Biochemist: The target is the protein component of ribonuclease P from Actinomycetota: MKTGSKTSGQATVLYLQRDESLTHARFGFIVSKAVAGAIGRNLIKRRLRAIAKEILENHPKGFNAVIRAMPEAKGFEWNRLHQEVLSNVNAALNK

The starting antibody Fv, numbered sequentially along each chain, is: VH: EVKLLESGPGLVQPSQTLSLTCTVSGFSLTDYEVSWVRQPPGKGLEWIAAILSDTAAAYNSALKSRLSINRDTSKSQVFLKMNSLQTEDTAIYFCTRINDNRQLDYWGPGTMVTVSS VL: DIQMTQSPPSLSASLGDKVTITCQASQDIDDFLAWYQQKPGKAPRQLIRYASQLDLGTPSRFSGSGSGRDFSFSISNVASEDIASYYCLQFDNDFTFGAGTKLEIK

In silico complex, binder last:
């Protein structure tokens, strides 16, 4: 997990490892109990999965990524979370 | 059109297991979570449980040991079981939808469950 | 395990009055509080989300305020259709309803 890049936002931390030999790309998600109750964690994961699906349509291979939610994610609106994650993934892929 | 409809046994005896079904339409159980809320006659609302879109469950801690919640996505149904019923479990049982902002936005009409010997 | 203390348990008001209901959370819940109306024999209906934001179709005479632990809900210019029970709901850590307030019109 500590190989590759780490990109921190206000509500998320992105861990991304590039590997051009990969024929696919993958996202994992970590939302701990410190962030929210069970219902809130499920909602945050669902939002992150939707954003990741959009990213994978444009970047279908060559990396593995994990997105960890911070407590601030519980209060983010969809658009704010979406913009942060897109920005961070794009930054990580351009390094 | 979003709809939720509860069904259940009506009358049950103490110590038995309650089985309730919520049938939903107008949305997919993979997209939205469903929750159960009960209301004893003349009393307030009490949240009971939710089935989450990733098939995990959330429970009211005071009731957790007696509850299980499951779903059948292909039938658009959510199932609640409550063991060891007592007369204090007499209530109207509602199912309701949890939206993307954690609001309970659509409610069924409720089903009355009476626990009596 | 968040407790919600709602008061008063009942209110009696005249048409046109302003009434206020309060909820207190046992811990800081930011603005993750909603207010519900339940008319006799009906399922509850959400009126207010995020402590102060009126849901679509909620008349402007309803209002909510507060954050942290202390919240209030008011009806200005009470009308006969406002006969109902009112509940706060915290949605910060799963769900907890307040005990409810029954509003009657005299």
């Amino acid at each position: 997990m500590k190989t590759g890049s780490k990109t921190s936002g206000q509500a998320t931390v992105l861990y991304l490892q590039r590997d051009e030999s990969l024929t696919h790309a993958r996202f994992g998600f970590i939302v701990s109990k410190a962030v929210a109750g069970a219902i809130g964690r499920n909602l945050i994961k669902r939002r992150l999965r939707a954003i990741a699906k959009e990213i994978l349509e444009n970047h279908p291979k060559g990396f593995n990524a994990v997105i960890r939610a911070m407590p601030e994610a519980k209060g983010f609106e969809w658009n704010r979370l979406h913009q942060e994650v897109l920005s961070n993934v794009n930054a990580a892929l351009n390094k | 059109e979003v709809k939720l409809l509860e069904s259940g046994p009506g009358l049950v005896q103490p110590s038995q297991t309650l089985s309730l079904t919520c049938t939903v339409s107008g949305f997919s159980l993979t997209d939205y979570e469903v929750s159960w809320v009960r209301q004893p006659p003349g009393k307030g609302l009490e949240w009971i449980a939710a089935i989450l879109s990733d098939t995990a469950a959330a429970y009211n801690s005071a009731l957790k040991s007696r509850l299980s919640i499951n779903r059948d996505t292909s039938k658009s149904q959510v199932f609640l079981k409550m063991n060891s019923l007592q007369t204090e479990d007499t209530a109207i049982y509602f199912c309701t939808r949890i939206n993307d902002n954690r609001q309970l936005d659509y409610w069924g009409p409720g089903t009355m469950v009476t626990v009596s010997s | 395990d968040i407790q919600m203390t709602q008061s008063p348990p009942s209110l009696s008001a005249s048409l046109g009055d302003k009434v206020t209901i309060t909820c207190q959370a046992s811990q800081d819940i930011d603005d993750f509080l909603a207010w519900y109306q339940q008319k006799p024999g009906k399922a509850p209906r959400q009126l207010i989300r995020y402590a102060s934001q009126l849901d679509l179709g909620t008349p402007s005479r309803f209002s909510g305020s507060g954050s942290g632990r202390d919240f209030s809900f008011s009806i200005s210019n009470v009308a006969s259709e406002d006969i109902a029970s009112y509940y706060c709901l915290q949605f910060d850590n799963d769900f907890t309803f307040g005990a409810g307030t029954k509003l009657e019109i005299k």

Structural biologist: Every structure and effect discussed here comes from a computed model of the interface, not from measurement.

Biochemist: The first trial pairs H:L52F in CDR-H2 with L:D94R in CDR-L3, where H: and L: mark the antibody's heavy and light chains. What happens?

Structural biologist: Computed binding goes down. In the parent sequence, H:L52 rests against the target's A38, I39 and N42, while L:D94 hydrogen-bonds to the backbone of A38 and I39. The variant has no reliable pose. Extra bulk or the reversed charge could be responsible, so we keep the parent.

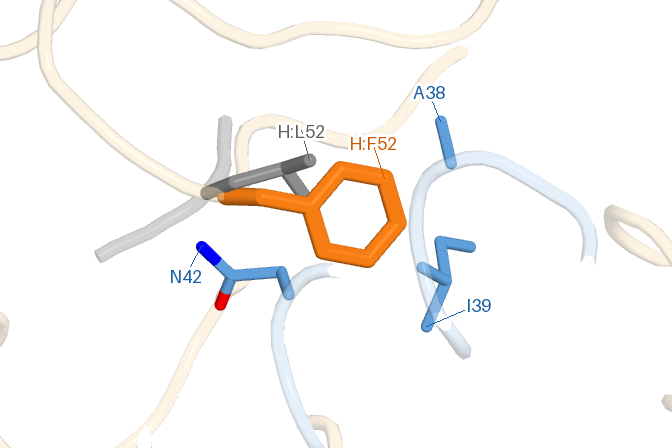
H:L52F overlaid on the parent's pose near A38, I39 and N42, with the old side chain gray, the new one orange and target residues blue. These views use one predicted model apiece and draw its polar contacts as dashes; the text counts only contacts that most of the models share.

Biochemist: What about H:I98T, in CDR-H3?

Structural biologist: It is a poorer predicted binder. H:I98 lies against the target's I39, and with threonine the antibody cannot be placed with confidence. A smaller, more polar side chain probably covers that hydrophobic residue less well.

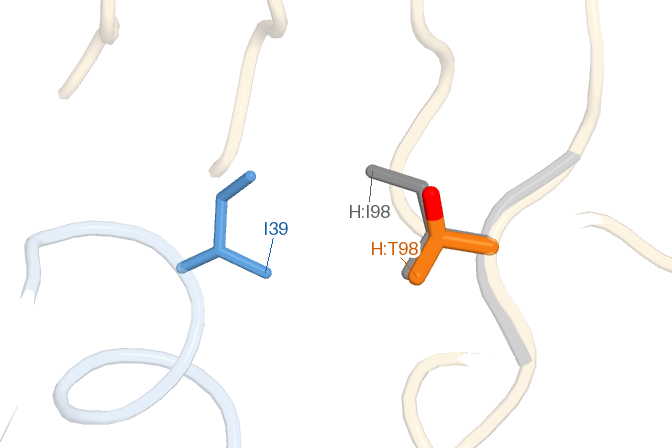
H:I98T overlaid on the parent's pose beside target I39.

Biochemist: How does H:Y32E in CDR-H1 fare?

Structural biologist: Predicted affinity is essentially unchanged. The tyrosine only grazes the target's R46, whereas glutamate forms a salt bridge with it. H:E33 and H:D100 already pair with that arginine, so another acid may add little. The substitution is not kept.

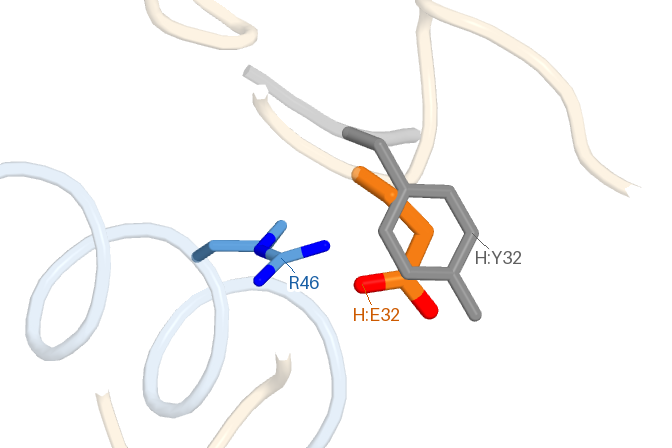
H:Y32E beside target R46.

Biochemist: And H:D31G/H:Y32L/H:L52S, across CDR-H1 and CDR-H2?

Structural biologist: That variant underperforms in silico and has no dependable pose. In the parent, the H:D31 backbone hydrogen-bonds to the target's R46, and H:Y32 brushes the same residue. Serine would lack the nonpolar surface that H:L52 offers A38 and I39, and glycine may loosen CDR-H1, but these effects cannot be separated.

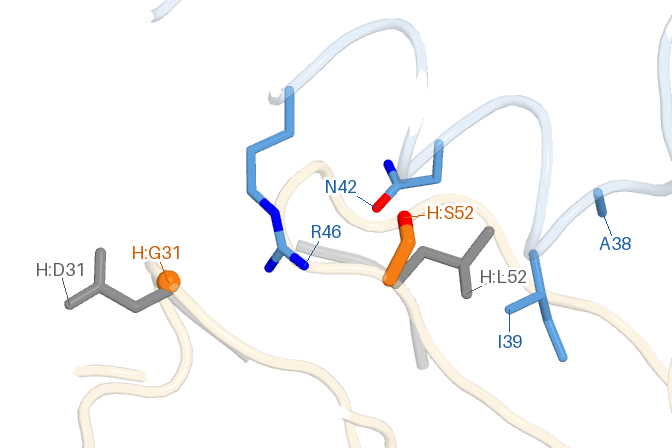
H:L52S and H:D31G overlaid on the parent's pose near target A38, I39, N42 and R46.

Biochemist: What comes of H:E33P in CDR-H1 with L:D94N?

Structural biologist: The modelled interface deteriorates, and the pose becomes uncertain. Proline cannot make the salt bridge from H:E33 to the target's R46, and it constrains the backbone. Asparagine keeps the shape of L:D94 but loses its charge, which may weaken the bonds to the target backbone. Either could matter.

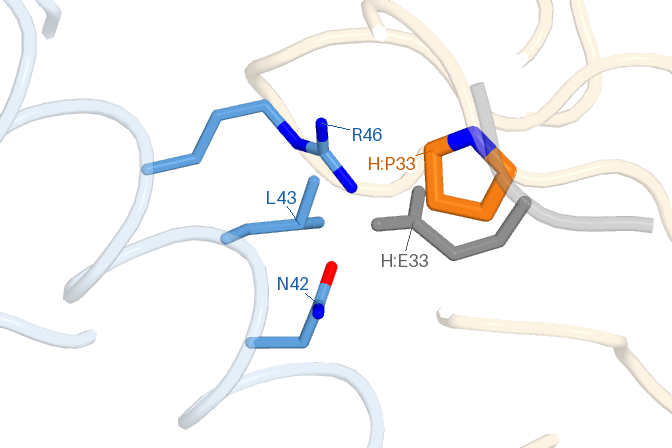
H:E33P near target N42, L43 and R46.

Biochemist: Next is H:E33L, together with L:D92Y in CDR-L3.

Structural biologist: Predicted affinity increases greatly. H:L33 gives up the salt bridge to the target's R46 and settles against L43. L:Y92 likewise trades a salt bridge with K74 for packing against that lysine and a hydrogen bond from its own backbone. L:N93 gains a bond to the G37 backbone, while H:S53 loses its bond to N42 and H:R102 leaves L43.

Exposed salt bridges compete with water, so burying nonpolar surface may be worth more here. Neither substitution can be credited alone, and both enter the new parent sequence.

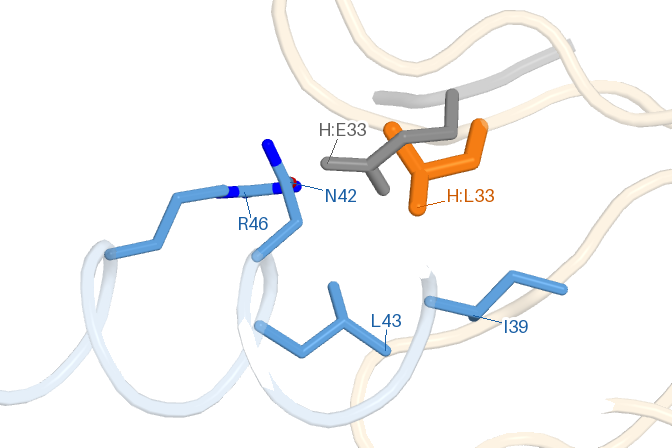
H:E33L among target I39, N42, L43 and R46.

Biochemist: On that parent, what does H:L52H/H:A58V/L:N93L do?

Structural biologist: Computed binding goes down sharply, with no trustworthy pose. H:L52 and H:A58, both in CDR-H2, touch the target's I39, so a polar ring or a larger branched side chain could disturb the fit. Leucine also lacks the amide with which L:N93 bonds to the G37 backbone. Any of these might contribute.

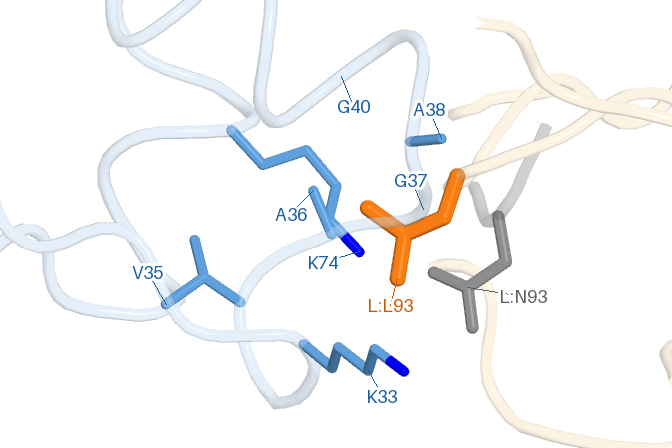
L:N93L overlaid on the parent's pose near target residues including A36, G37, A38 and K74.

Biochemist: How about H:N101Q in CDR-H3?

Structural biologist: It performs about the same in silico. H:N101 hydrogen-bonds to the target's R47, while the longer glutamine finds no lasting partner. That bond appears dispensable, and the parent stays as it is.

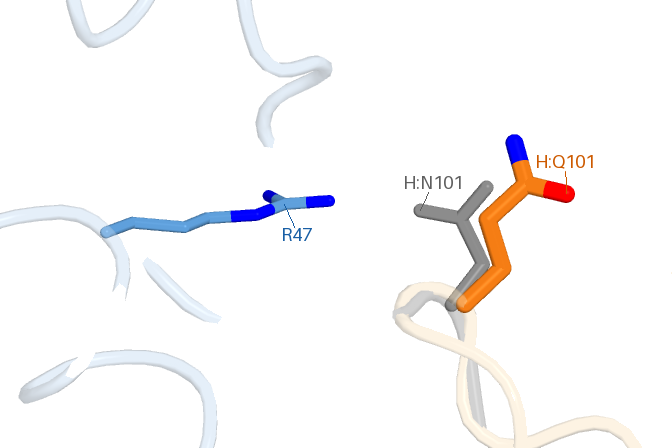
H:N101Q near target R47.

Biochemist: What does L:F91Y in CDR-L3 change?

Structural biologist: It is a better predicted binder and becomes the parent sequence. Neither ring contacts the target consistently, but nearby L:N93 now packs against G37 and hydrogen-bonds to K74. The added hydroxyl may act indirectly by adjusting the loop, though the contacts do not show how.

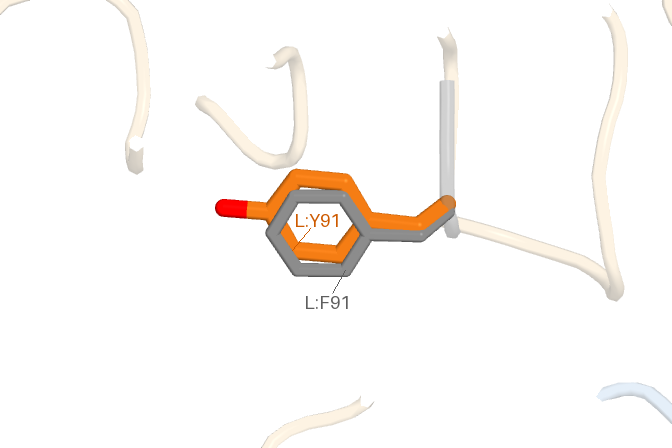
L:F91Y, with no target residue close enough to be drawn.

Biochemist: And L:F32L, in CDR-L1?

Structural biologist: Predicted affinity decreases. L:F32 spans K74 and G75 in a target loop, whereas leucine reaches only K74. L:N93 also loses its newly gained contacts with G37 and K74. The broad aromatic face seems to suit this patch better, so phenylalanine stays.

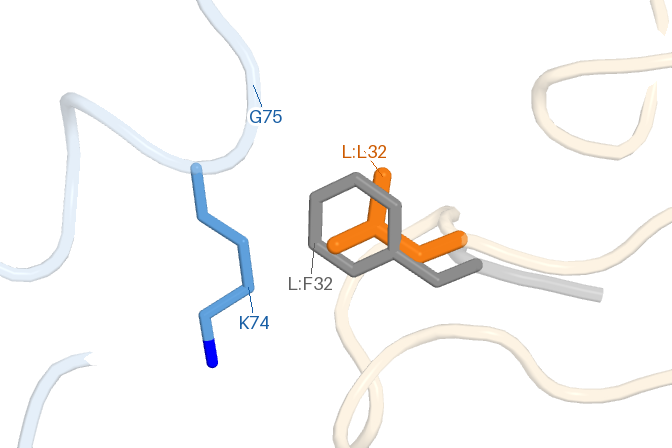
L:F32L beside target K74 and G75.

Biochemist: What happens with H:D54E/H:R102E/L:N93D, in CDR-H2, CDR-H3 and CDR-L3?

Structural biologist: The variant underperforms in silico, and its pose shifts. H:R102 lies against the target's K74 and bonds to its backbone, but H:E102 moves to A36, G37 and G40. L:D93 loses the asparagine's contacts and only skims A38, while H:54 has no persistent contact with either acid.

H:D100 now reaches the target's E77 and W78, but H:W47 and H:A50 come off I39, and H:L52 off A38. Losing that packing plausibly outweighs the gains, though no single substitution can be blamed.

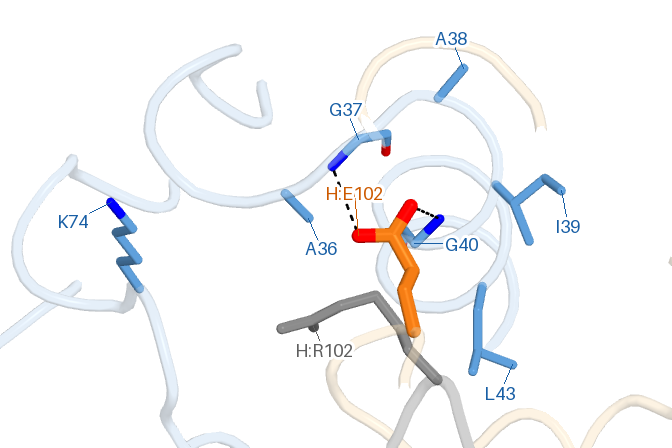
H:R102E with target residues including A36, G37, G40 and K74.

Biochemist: Does H:L29I in CDR-H1 make a difference?

Structural biologist: Computed binding holds level. Neither isomer makes sustained contact with the target, and the swap preserves size and hydrophobicity. The parent keeps leucine.

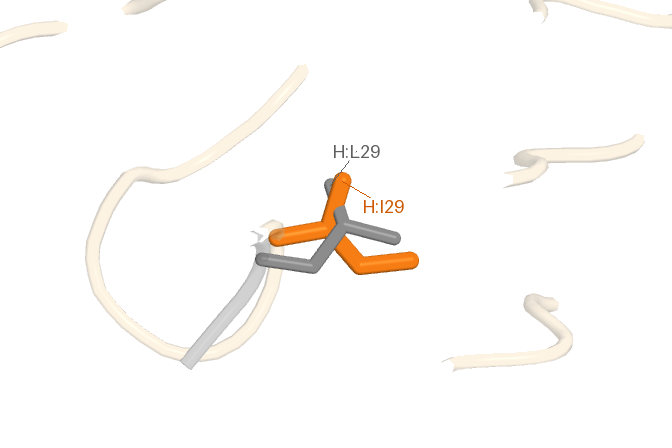
H:L29I, with no target residue near enough to be drawn.

Biochemist: What about L:D94M by itself?

Structural biologist: It is a much poorer predicted binder, with no convincing pose. L:D94 nestles against the target's G37 and I39 and bonds to the backbone of A38 and I39, where a helix begins. Backbone NH groups at the start of a helix need acceptors, and a short carboxylate suits them well. Methionine probably cannot supply that cap.

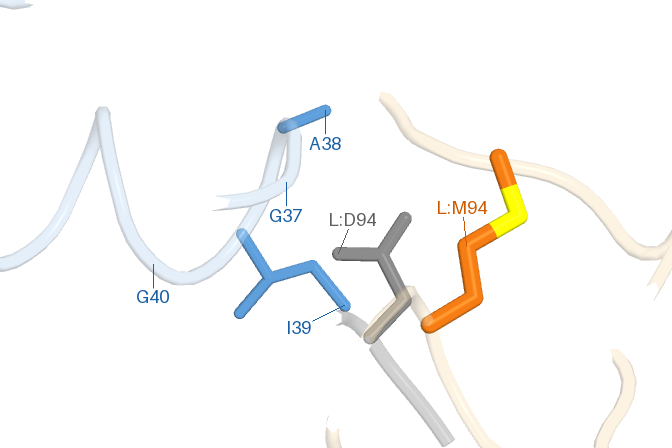
L:D94M near target G37, A38, I39 and G40.

Biochemist: Then H:S53D/L:Y92D/L:D94N, in CDR-H2 and CDR-L3?

Structural biologist: The modelled interface deteriorates. H:D53 makes only a glancing contact with the target's N42, where serine has no stable one. L:D92 recovers the salt bridge to K74 in place of the tyrosine's contacts. L:N94 still touches I39 but loses the backbone hydrogen bonds, while L:N93 leaves G37 and H:W47 leaves I39. This fits a need for aspartate at L:94, although the other substitutions may contribute.

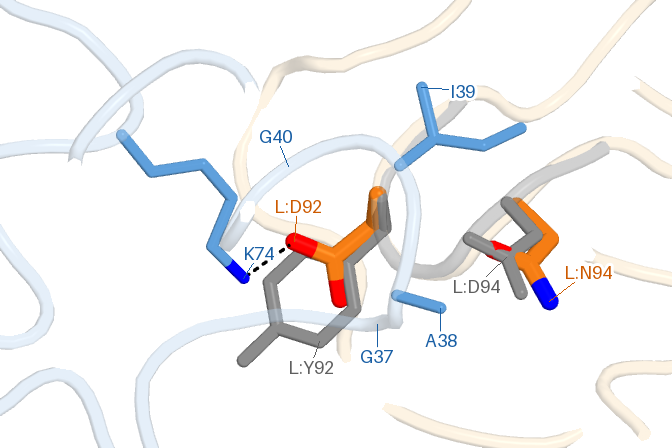
L:D94N and L:Y92D near target G37, A38, I39, G40 and K74.

Biochemist: How does H:N101Q/H:R102E fare with L:D31N in CDR-L1?

Structural biologist: It outperforms the parent in silico, and all three substitutions are carried forward. H:E102 forms a salt bridge with the target's K74 and packs against I39 and L43, replacing an arginine that lies against that like-charged lysine. H:Q101 drops the bonds to R47 and E77, and L:31 has no regular target contact before or after. L:Y91 gains a backbone bond to K74 and L:D94 packs against A38, while L:Y92 leaves K74 and L:N93 loses its bond to G37.

Charge pairing at H:102 is a plausible reason, especially as H:N101Q alone is neutral on an earlier parent. But H:R102E is never isolated, and it also appears in the poorer predicted binder with H:D54E/L:N93D, so context seems to matter.

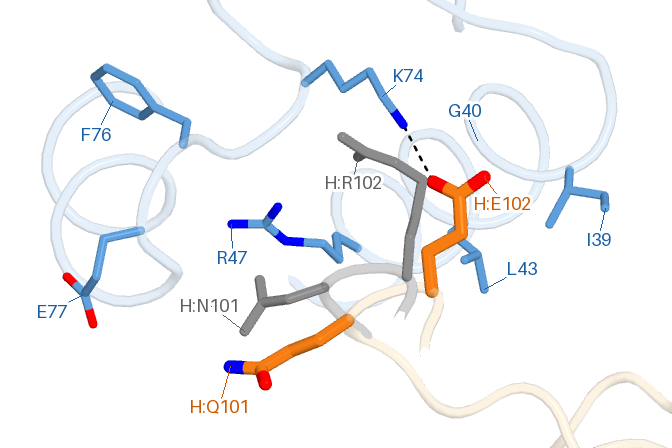
H:R102E and H:N101Q near target residues including I39, L43, R47, K74 and E77.

Biochemist: What does L:D94Y do on this parent?

Structural biologist: Computed binding goes down. Tyrosine touches the target's A38 and I39 but lacks the aspartate's bonds to their backbone. The pose shifts, taking H:W47 and H:A50 off I39. H:D31 switches from R46 to R47, and H:D100 engages R47 and W78. These new contacts apparently do not make up for the lost cap and packing.

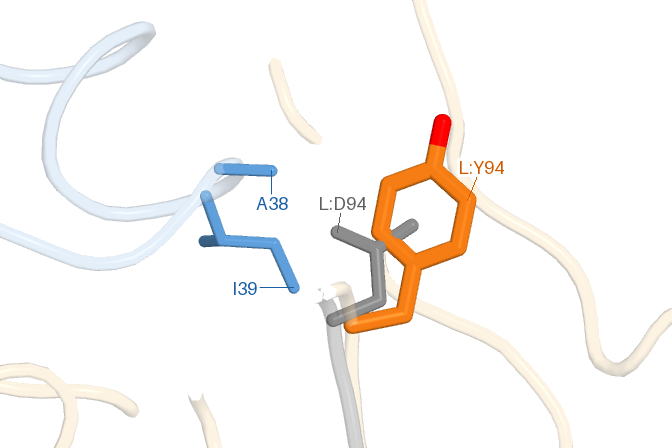
L:D94Y beside target A38 and I39, with the parent overlaid on the variant's pose.

Biochemist: And H:D31S/H:E102D, in CDR-H1 and CDR-H3?

Structural biologist: Predicted affinity decreases steeply, and no credible pose emerges. Aspartate at H:102 may be too short to reach the target's K74 while also packing against I39 and L43. H:D31 bonds to R46 through its backbone, which serine could still do, but a negative charge near that arginine is lost. The effects are not separated, and the parent is retained.

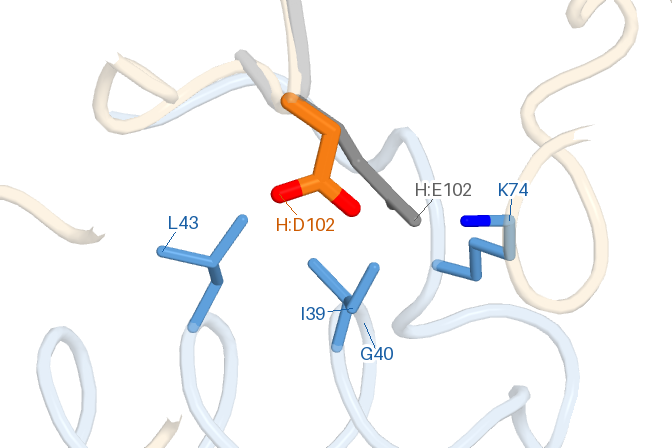
H:E102D overlaid on the parent's pose near target I39, G40, L43 and K74.

Biochemist: Which design is best overall?

Structural biologist: The one carrying H:E33L/H:N101Q/H:R102E/L:D31N/L:F91Y/L:D92Y. It is a far better predicted binder than the start, with a confidently modelled interface: VH: EVKLLESGPGLVQPSQTLSLTCTVSGFSLTDYLVSWVRQPPGKGLEWIAAILSDTAAAYNSALKSRLSINRDTSKSQVFLKMNSLQTEDTAIYFCTRINDQEQLDYWGPGTMVTVSS VL: DIQMTQSPPSLSASLGDKVTITCQASQDIDNFLAWYQQKPGKAPRQLIRYASQLDLGTPSRFSGSGSGRDFSFSISNVASEDIASYYCLQYYNDFTFGAGTKLEIK

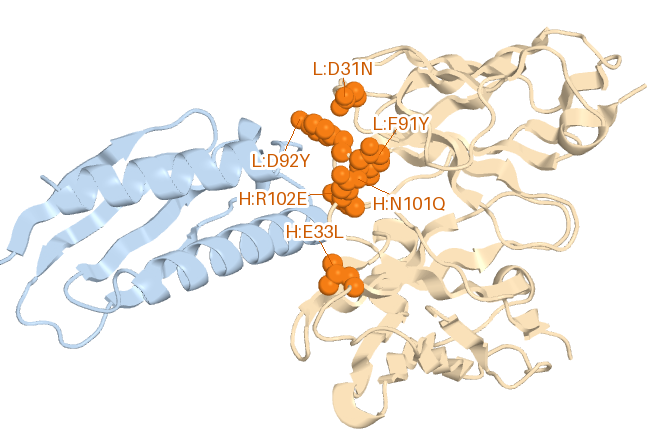
The whole final complex, with the target pale blue, the antibody pale orange and side chains that differ from the start as orange spheres.

Biochemist: So what does this target want from a binder?

Structural biologist: The predictions favor a close hydrophobic fit around the target's I39, supplied by framework H:W47 along with H:A50, H:L52, H:A58, H:I98 and L:F95. Leucine at H:33 extends that packing to N42 and L43. They also favor aspartate at L:94 to bond with the backbone of A38 and I39, since every variant replacing it is a poorer predicted binder.

At the target's K74 and G75, the preferred design has phenylalanine at L:32, a backbone bond from L:Y91, and glutamate at H:102 pairing with the lysine. It includes L:Y92, though that residue no longer contacts K74. R46 is held by the backbones of H:T30 and H:D31, with the like-charged H:R71 nearby.

The predictions argue against removing the L:94 carboxylate, shrinking L:F32 or making H:I98 polar. Changing H:L52 or shortening H:E102 also looks risky, though both appear only in combinations. Extra salt bridges to the basic residues R46 and R47 bring no predicted gain in these trials, so preserving the fit around I39 comes first.